# Substitutions in a nanobody against a PqqA binding protein

The starting design is a 122-residue nanobody (VHH), modelled against the strands and adjoining loops of a PqqA binding protein from Piscirickettsiaceae.

Target sequence: MSIQATSVPQLSPTYRLQWEEAQNMFVLLYPEGLIELNQSSAEILQVCDGKNNVTDIVSALEKKFDTTGLENDINNFLNTALGNGWITQSA

Starting design: EVQLVESGGRLVRTGGSLRLSCAASGFTSSNYIAGWFRQAPGKEREVVAAIFDSSGRTWHADSVKGRFTISRDNAKNTVYLQMNSLKPEDTAVYYCAAARTEGGGIVRFTYWGQGTQVTVSS

Folding the sequences together gives this model.
Amino acid sequence: MSIQATSVPQLSPTYRLQWEEAQNMFVLLYPEGLIELNQSSAEILQVCDGKNNVTDIVSALEKKFDTTGLENDINNFLNTALGNGWITQSA
Amino acid sequence: EVQLVESGGRLVRTGGSLRLSCAASGFTSSNYIAGWFRQAPGKEREVVAAIFDSSGRTWHADSVKGRFTISRDNAKNTVYLQMNSLKPEDTAVYYCAAARTEGGGIVRFTYWGQGTQVTVSS
Repeated sequence: MSIQATSVPQLSPTYRLQWEEAQNMFVLLYPEGLIELNQSSAEILQVCDGKNNVTDIVSALEKKFDTTGLENDINNFLNTALGNGWITQSA
Repeated sequence: EVQLVESGGRLVRTGGSLRLSCAASGFTSSNYIAGWFRQAPGKEREVVAAIFDSSGRTWHADSVKGRFTISRDNAKNTVYLQMNSLKPEDTAVYYCAAARTEGGGIVRFTYWGQGTQVTVSS
């Protein structure tokens, strides 16, 4: 199942994000382990709140980072996250 | 065969201290990631702390940061969790866990001990 522009992603409820100051990275926590995230992955997951569709997420991140052309990178990440079970989607 | 055996869990008072030990055996390589998890009655199991490979890099959950310290004695192949300033909400079964070093930033702990009970009373 692939991500669409109208999909509304949400961090899966068994996963939690934690900022780790000592390593300057986010860590994604789950009942069997942890996942070290780069900054871009963490930024995307922080806006996967079950309220914003992918179009909204792309717009928000492009505005936040004062850039354009993030759609393919964000879609690629969201498809990976969906395949790994880090997020769920609706619509 | 890999085995992890926890010890040290007991009843302690709020504000007390306790050290858990985990004896590890059966690894064919010295490179493994070790962790402590806990599960309180009716709650999901959660990661408390991890120690990555022989370099000694560590991670601690925000709920225990500053109070708990994971450490490891490679000569004894033993992993420790020093628990200070204990609170009633720290009451749980504590599990030692291990993962082989595989790279990629994803750590899935596949080896688990039987657990040791820690009870913190008021």

All structures and effects on binding here are computational predictions, not measurements. Numbering runs sequentially along each chain and follows no antibody scheme.

The binder's CDR3 lies alongside the target like an extra strand, with G105, V107 and F109 forming backbone hydrogen bonds to target E36, L34 and E32, respectively. In CDR2, W59 rests against target Q18, E20, L29 and L34, while R57 forms a salt bridge with target E36. The framework also takes part, pairing R45 with target E32 and K65 with target E20. This design is the initial running best, and each variant is made from the running best of the moment.

## Variant 1: R57N and G105M

R57N with G105M gives a much poorer predicted binder. Asparagine lacks the charge that R57 offers target E36, and methionine adds bulk where G105 bonds to that residue's backbone. Either could matter, but the variant cannot be placed reliably on the target.

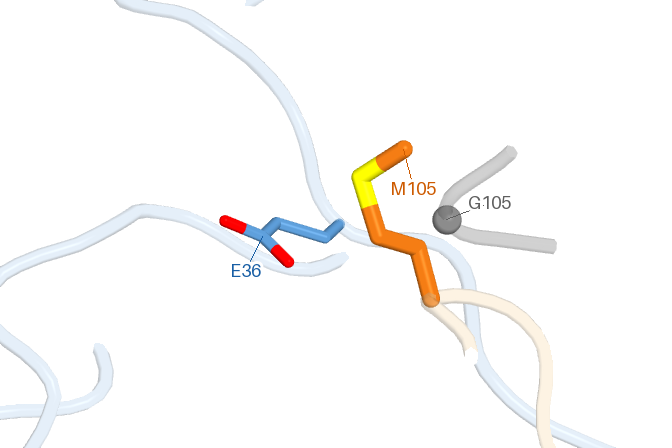
G105M beside target E36, with the old residue in gray, the new one in orange and the target in blue. Dashes in these pictures mark polar contacts in a single prediction; only those that persist from model to model count as bonds in the text.

## Variant 2: R57K and G105H

Together, R57K and G105H are predicted to be deleterious. Lysine keeps the positive charge but may not reproduce arginine's contacts with target Q23 and E36, and histidine may crowd the backbone pairing. The new contacts are too uncertain to read.

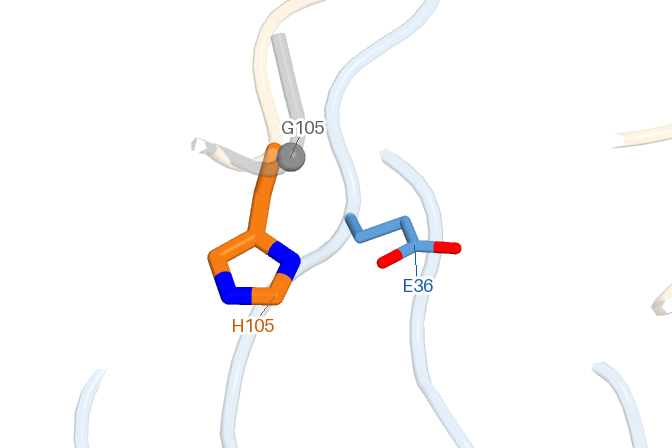
G105H beside target E36.

## Variant 3: G105Y and R108Y

The G105Y and R108Y variant is a far poorer predicted binder, with no dependable placement. R108 only grazes target Y30 and E32, whereas G105 bonds directly to target E36. Suspicion therefore falls on the large ring at position 105, although its effect is not isolated.

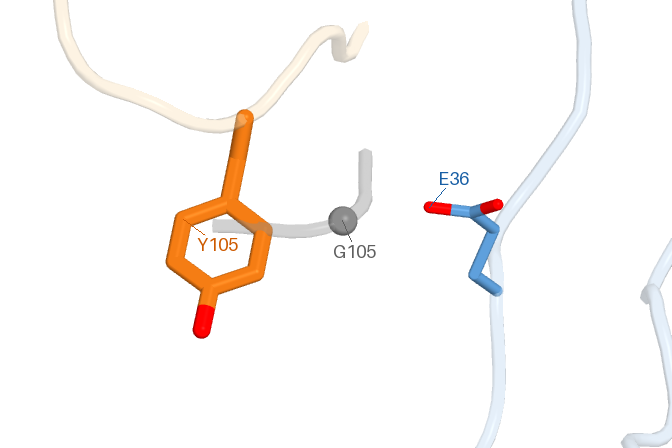
G105Y near target E36, with the variant laid onto the earlier design's pose.

## Variant 4: V107I and R108K

V107I with R108K is predicted to be beneficial, and both enter the running best. I107 keeps valine's backbone hydrogen bonds to target Y30 and L34 and still leans against L34. K108 settles against target E32, which arginine only brushed, and binder W59 gains a hydrogen bond to target E20. These conservative changes may refine the fit, but neither can take the credit alone.

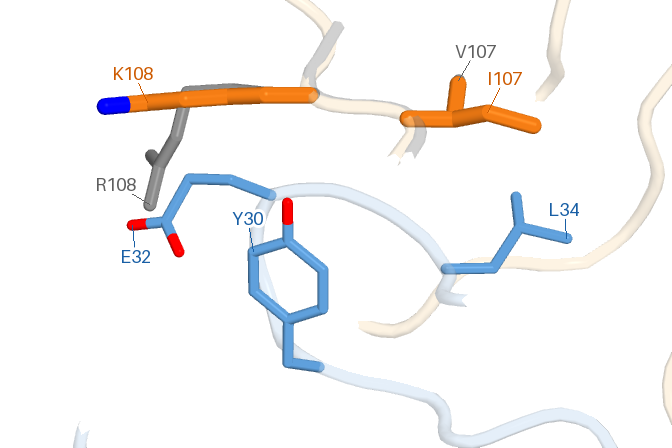
V107I and R108K with target Y30, E32 and L34.

## Variant 5: F52L and S55G

F52L and S55G are predicted to be neutral as a pair and are not carried forward. Leucine makes fuller contact with target L34 than phenylalanine does, while position 55 has no lasting target contact in either form. The closer hydrophobic contact brings no evident net gain.

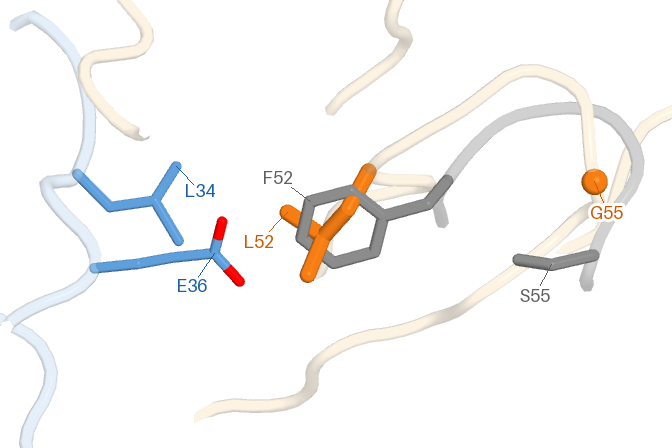
F52L and S55G with target L34 and E36.

## Variant 6: R100E and T101G

With R100E and T101G, predicted binding is essentially unchanged, so the running best stands. Neither CDR3 position holds a steady contact with the target before or after, which may explain why a charge reversal and a lost side chain are tolerated.

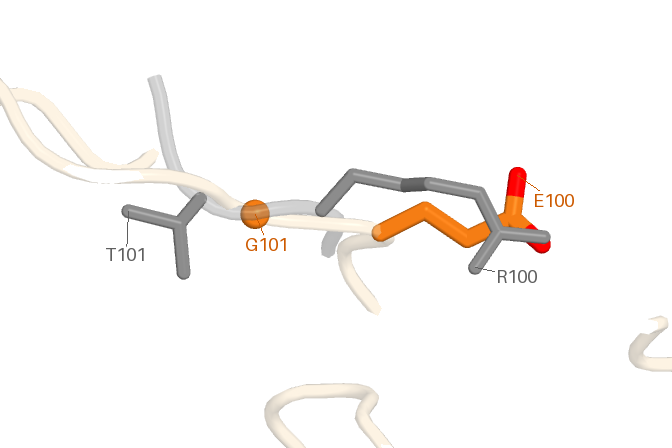
R100E and T101G, with no target residue close enough to draw.

## Variant 7: I107L and F109D

Combining I107L with F109D is predicted to be strongly deleterious. Both original residues pair with the target backbone and touch target L34, and F109 also covers target G33. No clear bound arrangement emerges for the variant. Plausibly, aspartate removes nonpolar cover and is repelled by target E32, while leucine lacks the beta branching that favors an extended strand.

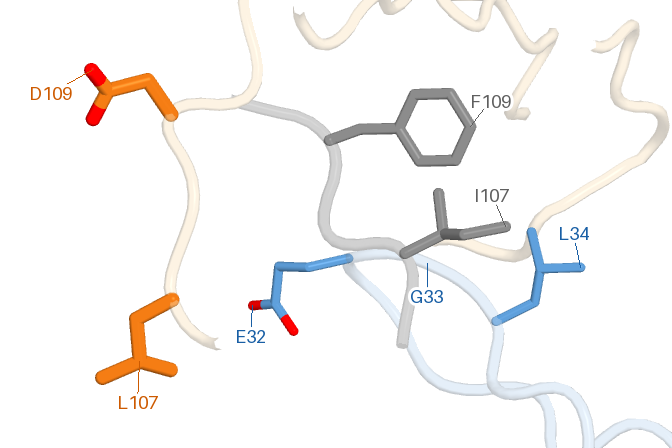
I107L and F109D laid onto the earlier design's pose, with target E32, G33 and L34.

## Variant 8: I106V and I107M

I106V plus I107M yields a much poorer predicted binder, whose position on the target is unresolved. In the running best, I106 nestles against target I35 and W86, and I107 against target L34. Both replacements are still hydrophobic, which suggests that side-chain shape matters in this stretch.

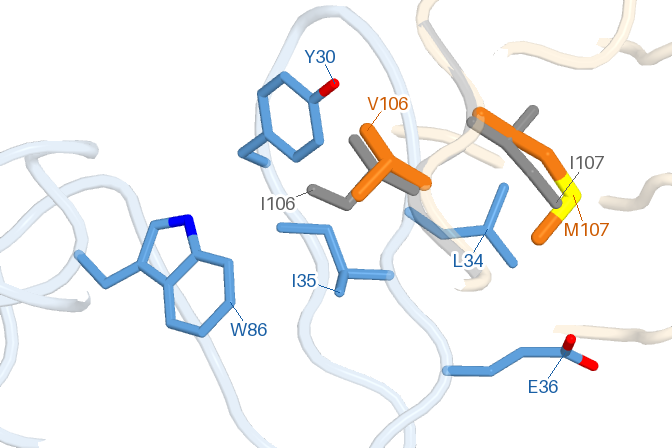
I106V and I107M among target Y30, L34, I35, E36 and W86.

## Variant 9: I106S and I107R

The prediction for I106S with I107R is strongly deleterious. A small polar residue and a long charged one replace the isoleucines that meet target L34, I35 and W86. Lost hydrophobic contact is a likely cause, though there is no trustworthy pose to confirm it.

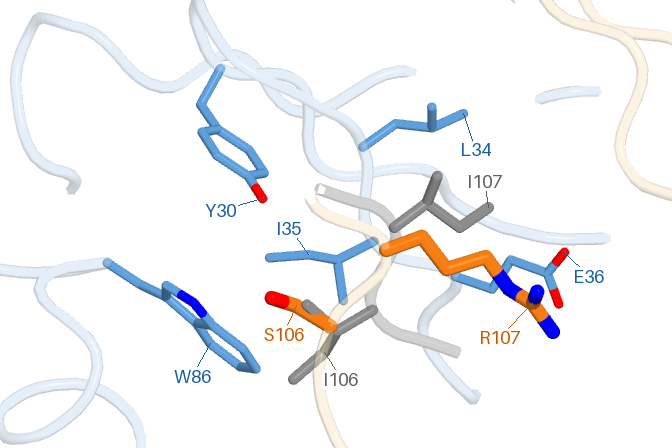
I106S and I107R among target Y30, L34, I35, E36 and W86.

## Variant 10: R57Y and I107V

R57Y, paired with the reversion I107V, makes a poorer predicted binder. Tyrosine still touches target Q23 but loses arginine's hydrogen bond to it and the salt bridge to target E36. V107 preserves the contacts of I107, although neighboring I106 parts from target W86. Either substitution could contribute.

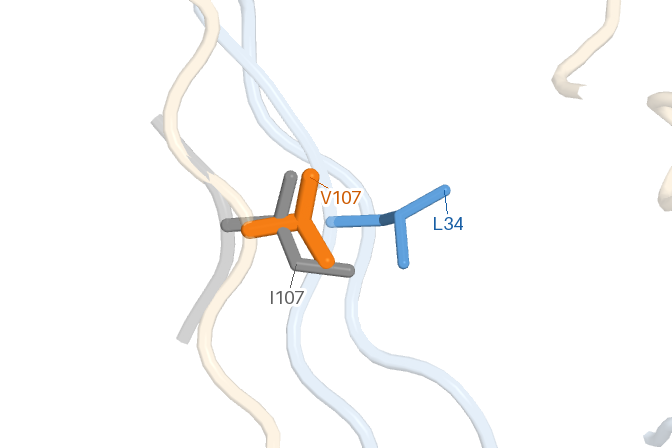
I107V beside target L34.

## Variant 11: A34S and F109E

The binder substitutions A34S and F109E are predicted to be highly deleterious, and the variant has no reliable pose. Binder A34, in CDR1, makes no regular target contact, so F109E is the likelier cause. It trades the ring over target G33 and L34 for a negative charge near target E32.

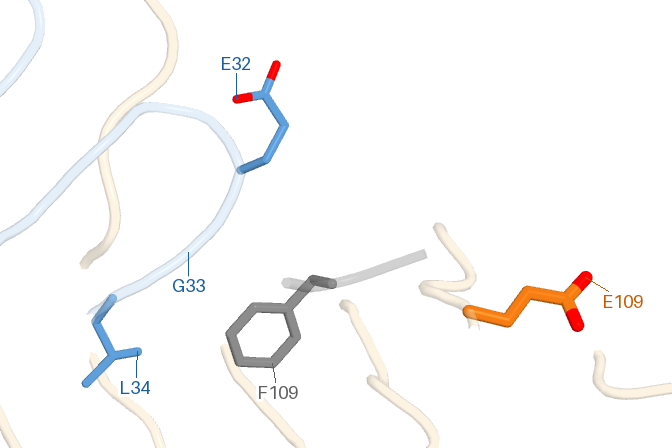
F109E laid onto the earlier design's pose, with target E32, G33 and L34.

## Variant 12: G105S and I107P

G105S with I107P is a poorer predicted binder. Proline has no backbone NH to donate, and the pairing with target L34 disappears, while S105 loses hold of target E36. P107 keeps the bond to target Y30 and now touches target I35.

The whole binder shifts. Its A50 meets target L34 and its F52 meets target M25 and I35, but framework F37 leaves target E32 and G33, and framework E44 leaves target T14. The new contacts apparently do not make up for those lost.

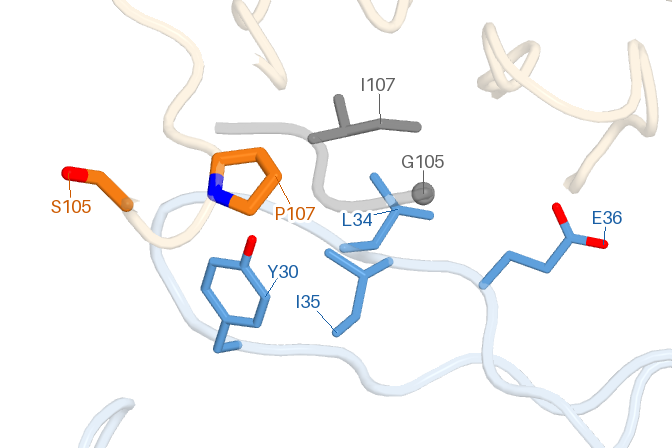
G105S and I107P with target Y30, L34, I35 and E36.

## Variant 13: W59D and F109L

Introducing W59D and F109L produces a far poorer predicted binder that cannot be positioned with confidence. W59 spans target Q18, E20, L29 and L34. Aspartate is too small to cover that surface and would bring a like charge near target E20. Losing the F109 ring may add to the cost.

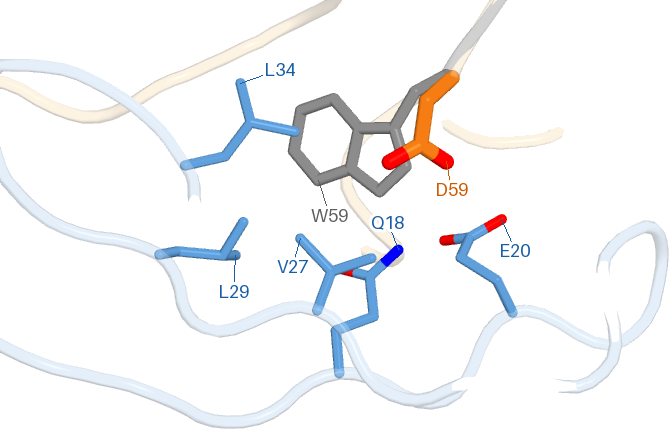
W59D laid onto the earlier design's pose, with target Q18, E20, V27, L29 and L34.

## Variant 14: G105N and F109Y

G105N and F109Y are jointly predicted to be deleterious. N105 retains the backbone pairing with target E36 and adds further hydrogen bonding and contact there. Y109 stays with target E32 and G33 but no longer touches L34. The contacts do not clearly explain the decline, since they show gains as well as a loss.

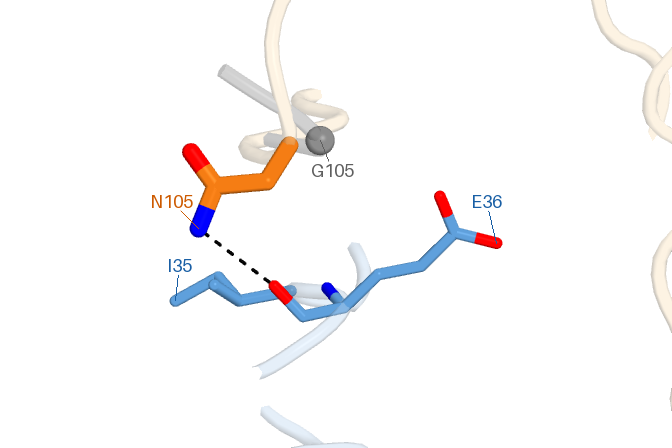
G105N beside target I35 and E36.

## Variant 15: F52I and E102R

F52I with E102R is a better predicted binder and becomes the running best. I52 sits against target L34, which phenylalanine only skimmed. R102 forms a salt bridge with target E36, where glutamate had no stable contact. Elsewhere, binder W59 reaches target V27 and binder W112 reaches target E32.

The new charge pair is an appealing explanation, because F52L made a similar L34 contact in a neutral variant. Still, the two substitutions are not tested separately.

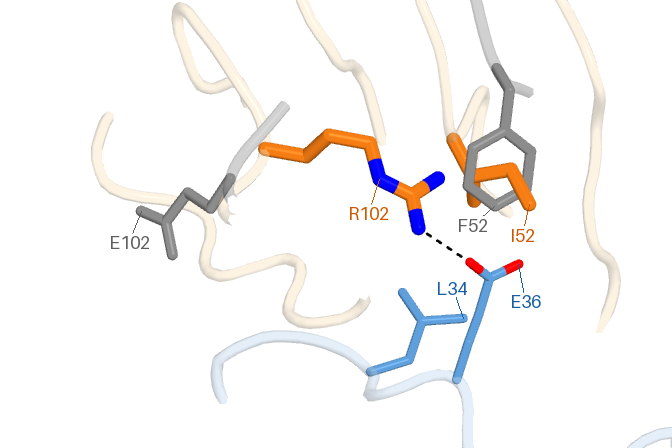
F52I and E102R with target L34 and E36.

## Variant 16: I106Y and F109A

A much poorer predicted binder results from I106Y and F109A. Tyrosine may be too large for the place I106 occupies beside target I35 and W86, and alanine cannot cover target G33 as a ring does. Both ideas rest on the earlier contacts, as the variant's own are uncertain.

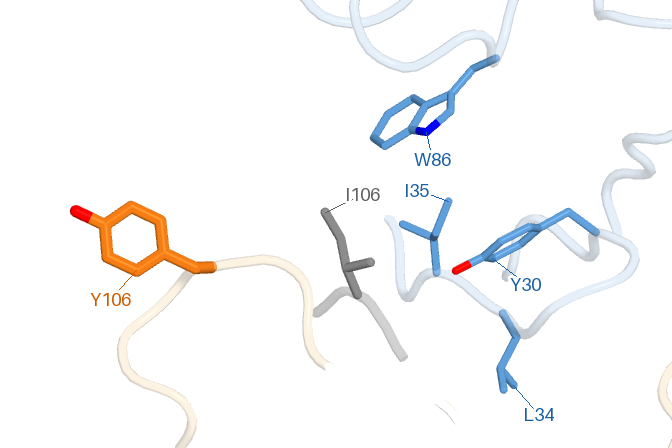
I106Y laid onto the earlier design's pose, with target Y30, L34, I35 and W86.

## Variant 17: G105K and F109N

G105K alongside F109N is predicted to be severely deleterious, leaving no well-defined complex. The substitutions alter both ends of the paired CDR3 segment. Lysine could in principle attract target E36, but its bulk, or the loss of the ring over target G33, may outweigh that.

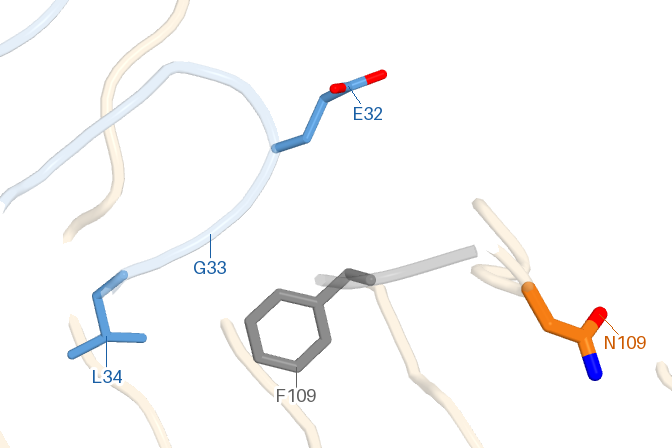
F109N laid onto the earlier design's pose, with target E32, G33 and L34.

## Variant 18: R100E and G103D

The pair R100E and G103D is predicted to be beneficial and joins the running best. Neither position has a persistent target contact before or after, and binder W59 loses its contact with target V27, so the contacts do not explain the gain. An effect on loop shape or overall charge is possible. R100E was part of a neutral variant earlier, but with a different partner and background, so G103D cannot be credited alone.

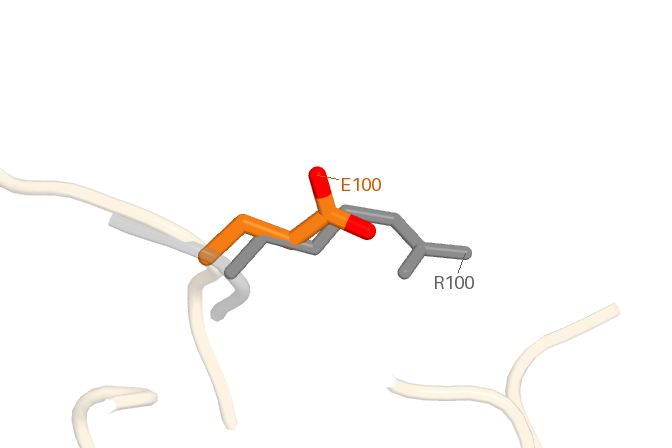
R100E, with no target residue close enough to draw.

## Variant 19: R57N and R102H

With R57N and R102H, the design is a far poorer predicted binder, and the running best stands. The arginines' salt bridges to target E36 vanish, along with the hydrogen bond from R57 to target Q23. Neither replacement engages the target steadily, probably because these shorter, largely uncharged side chains lack the reach and charge to do so.

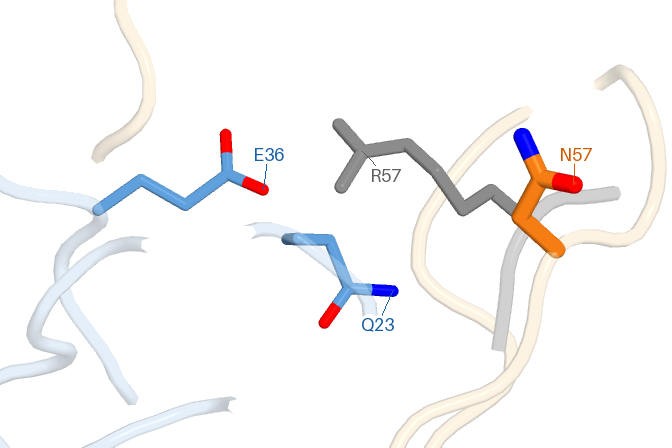
R57N with target Q23 and E36.

## The final design

The overall best is variant 18, which carries F52I, R100E, E102R, G103D, V107I and R108K. It is a far better predicted binder than the starting design, although confidence in its modelled interface is only moderate.

Final sequence: EVQLVESGGRLVRTGGSLRLSCAASGFTSSNYIAGWFRQAPGKEREVVAAIIDSSGRTWHADSVKGRFTISRDNAKNTVYLQMNSLKPEDTAVYYCAAAETRDGGIIKFTYWGQGTQVTVSS

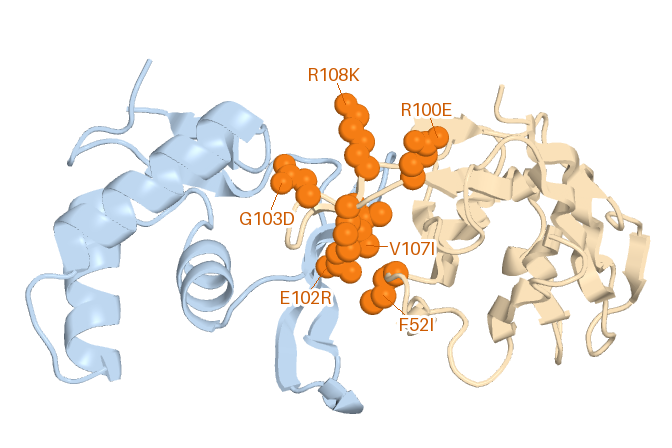
The whole final complex, with the target in pale blue, the binder in pale orange and side chains that differ from the start as orange spheres.

## What this target wants from a binder

The predictions favor a CDR3 that pairs its backbone with target E32, L34 and E36. They prefer glycine at binder position 105, isoleucine at 106 against target I35 and W86, isoleucine at 107 against target L34, and phenylalanine at 109 over target G33 and L34.

Around that segment, they favor tryptophan at binder position 59 across target E20, L29 and L34, and arginines at 57 and 102 within reach of target E36. Binder I52 and K108 accompany predicted gains. Framework F37, R45, D62 and K65 extend the interface, though they are never varied.

Because substitutions come in pairs, these preferences are inferences. The predictions argue against adding a side chain at 105, placing polar residues or proline at 106 and 107, replacing the aromatic residues at 59 and 109, and removing the positive charge beside target E36.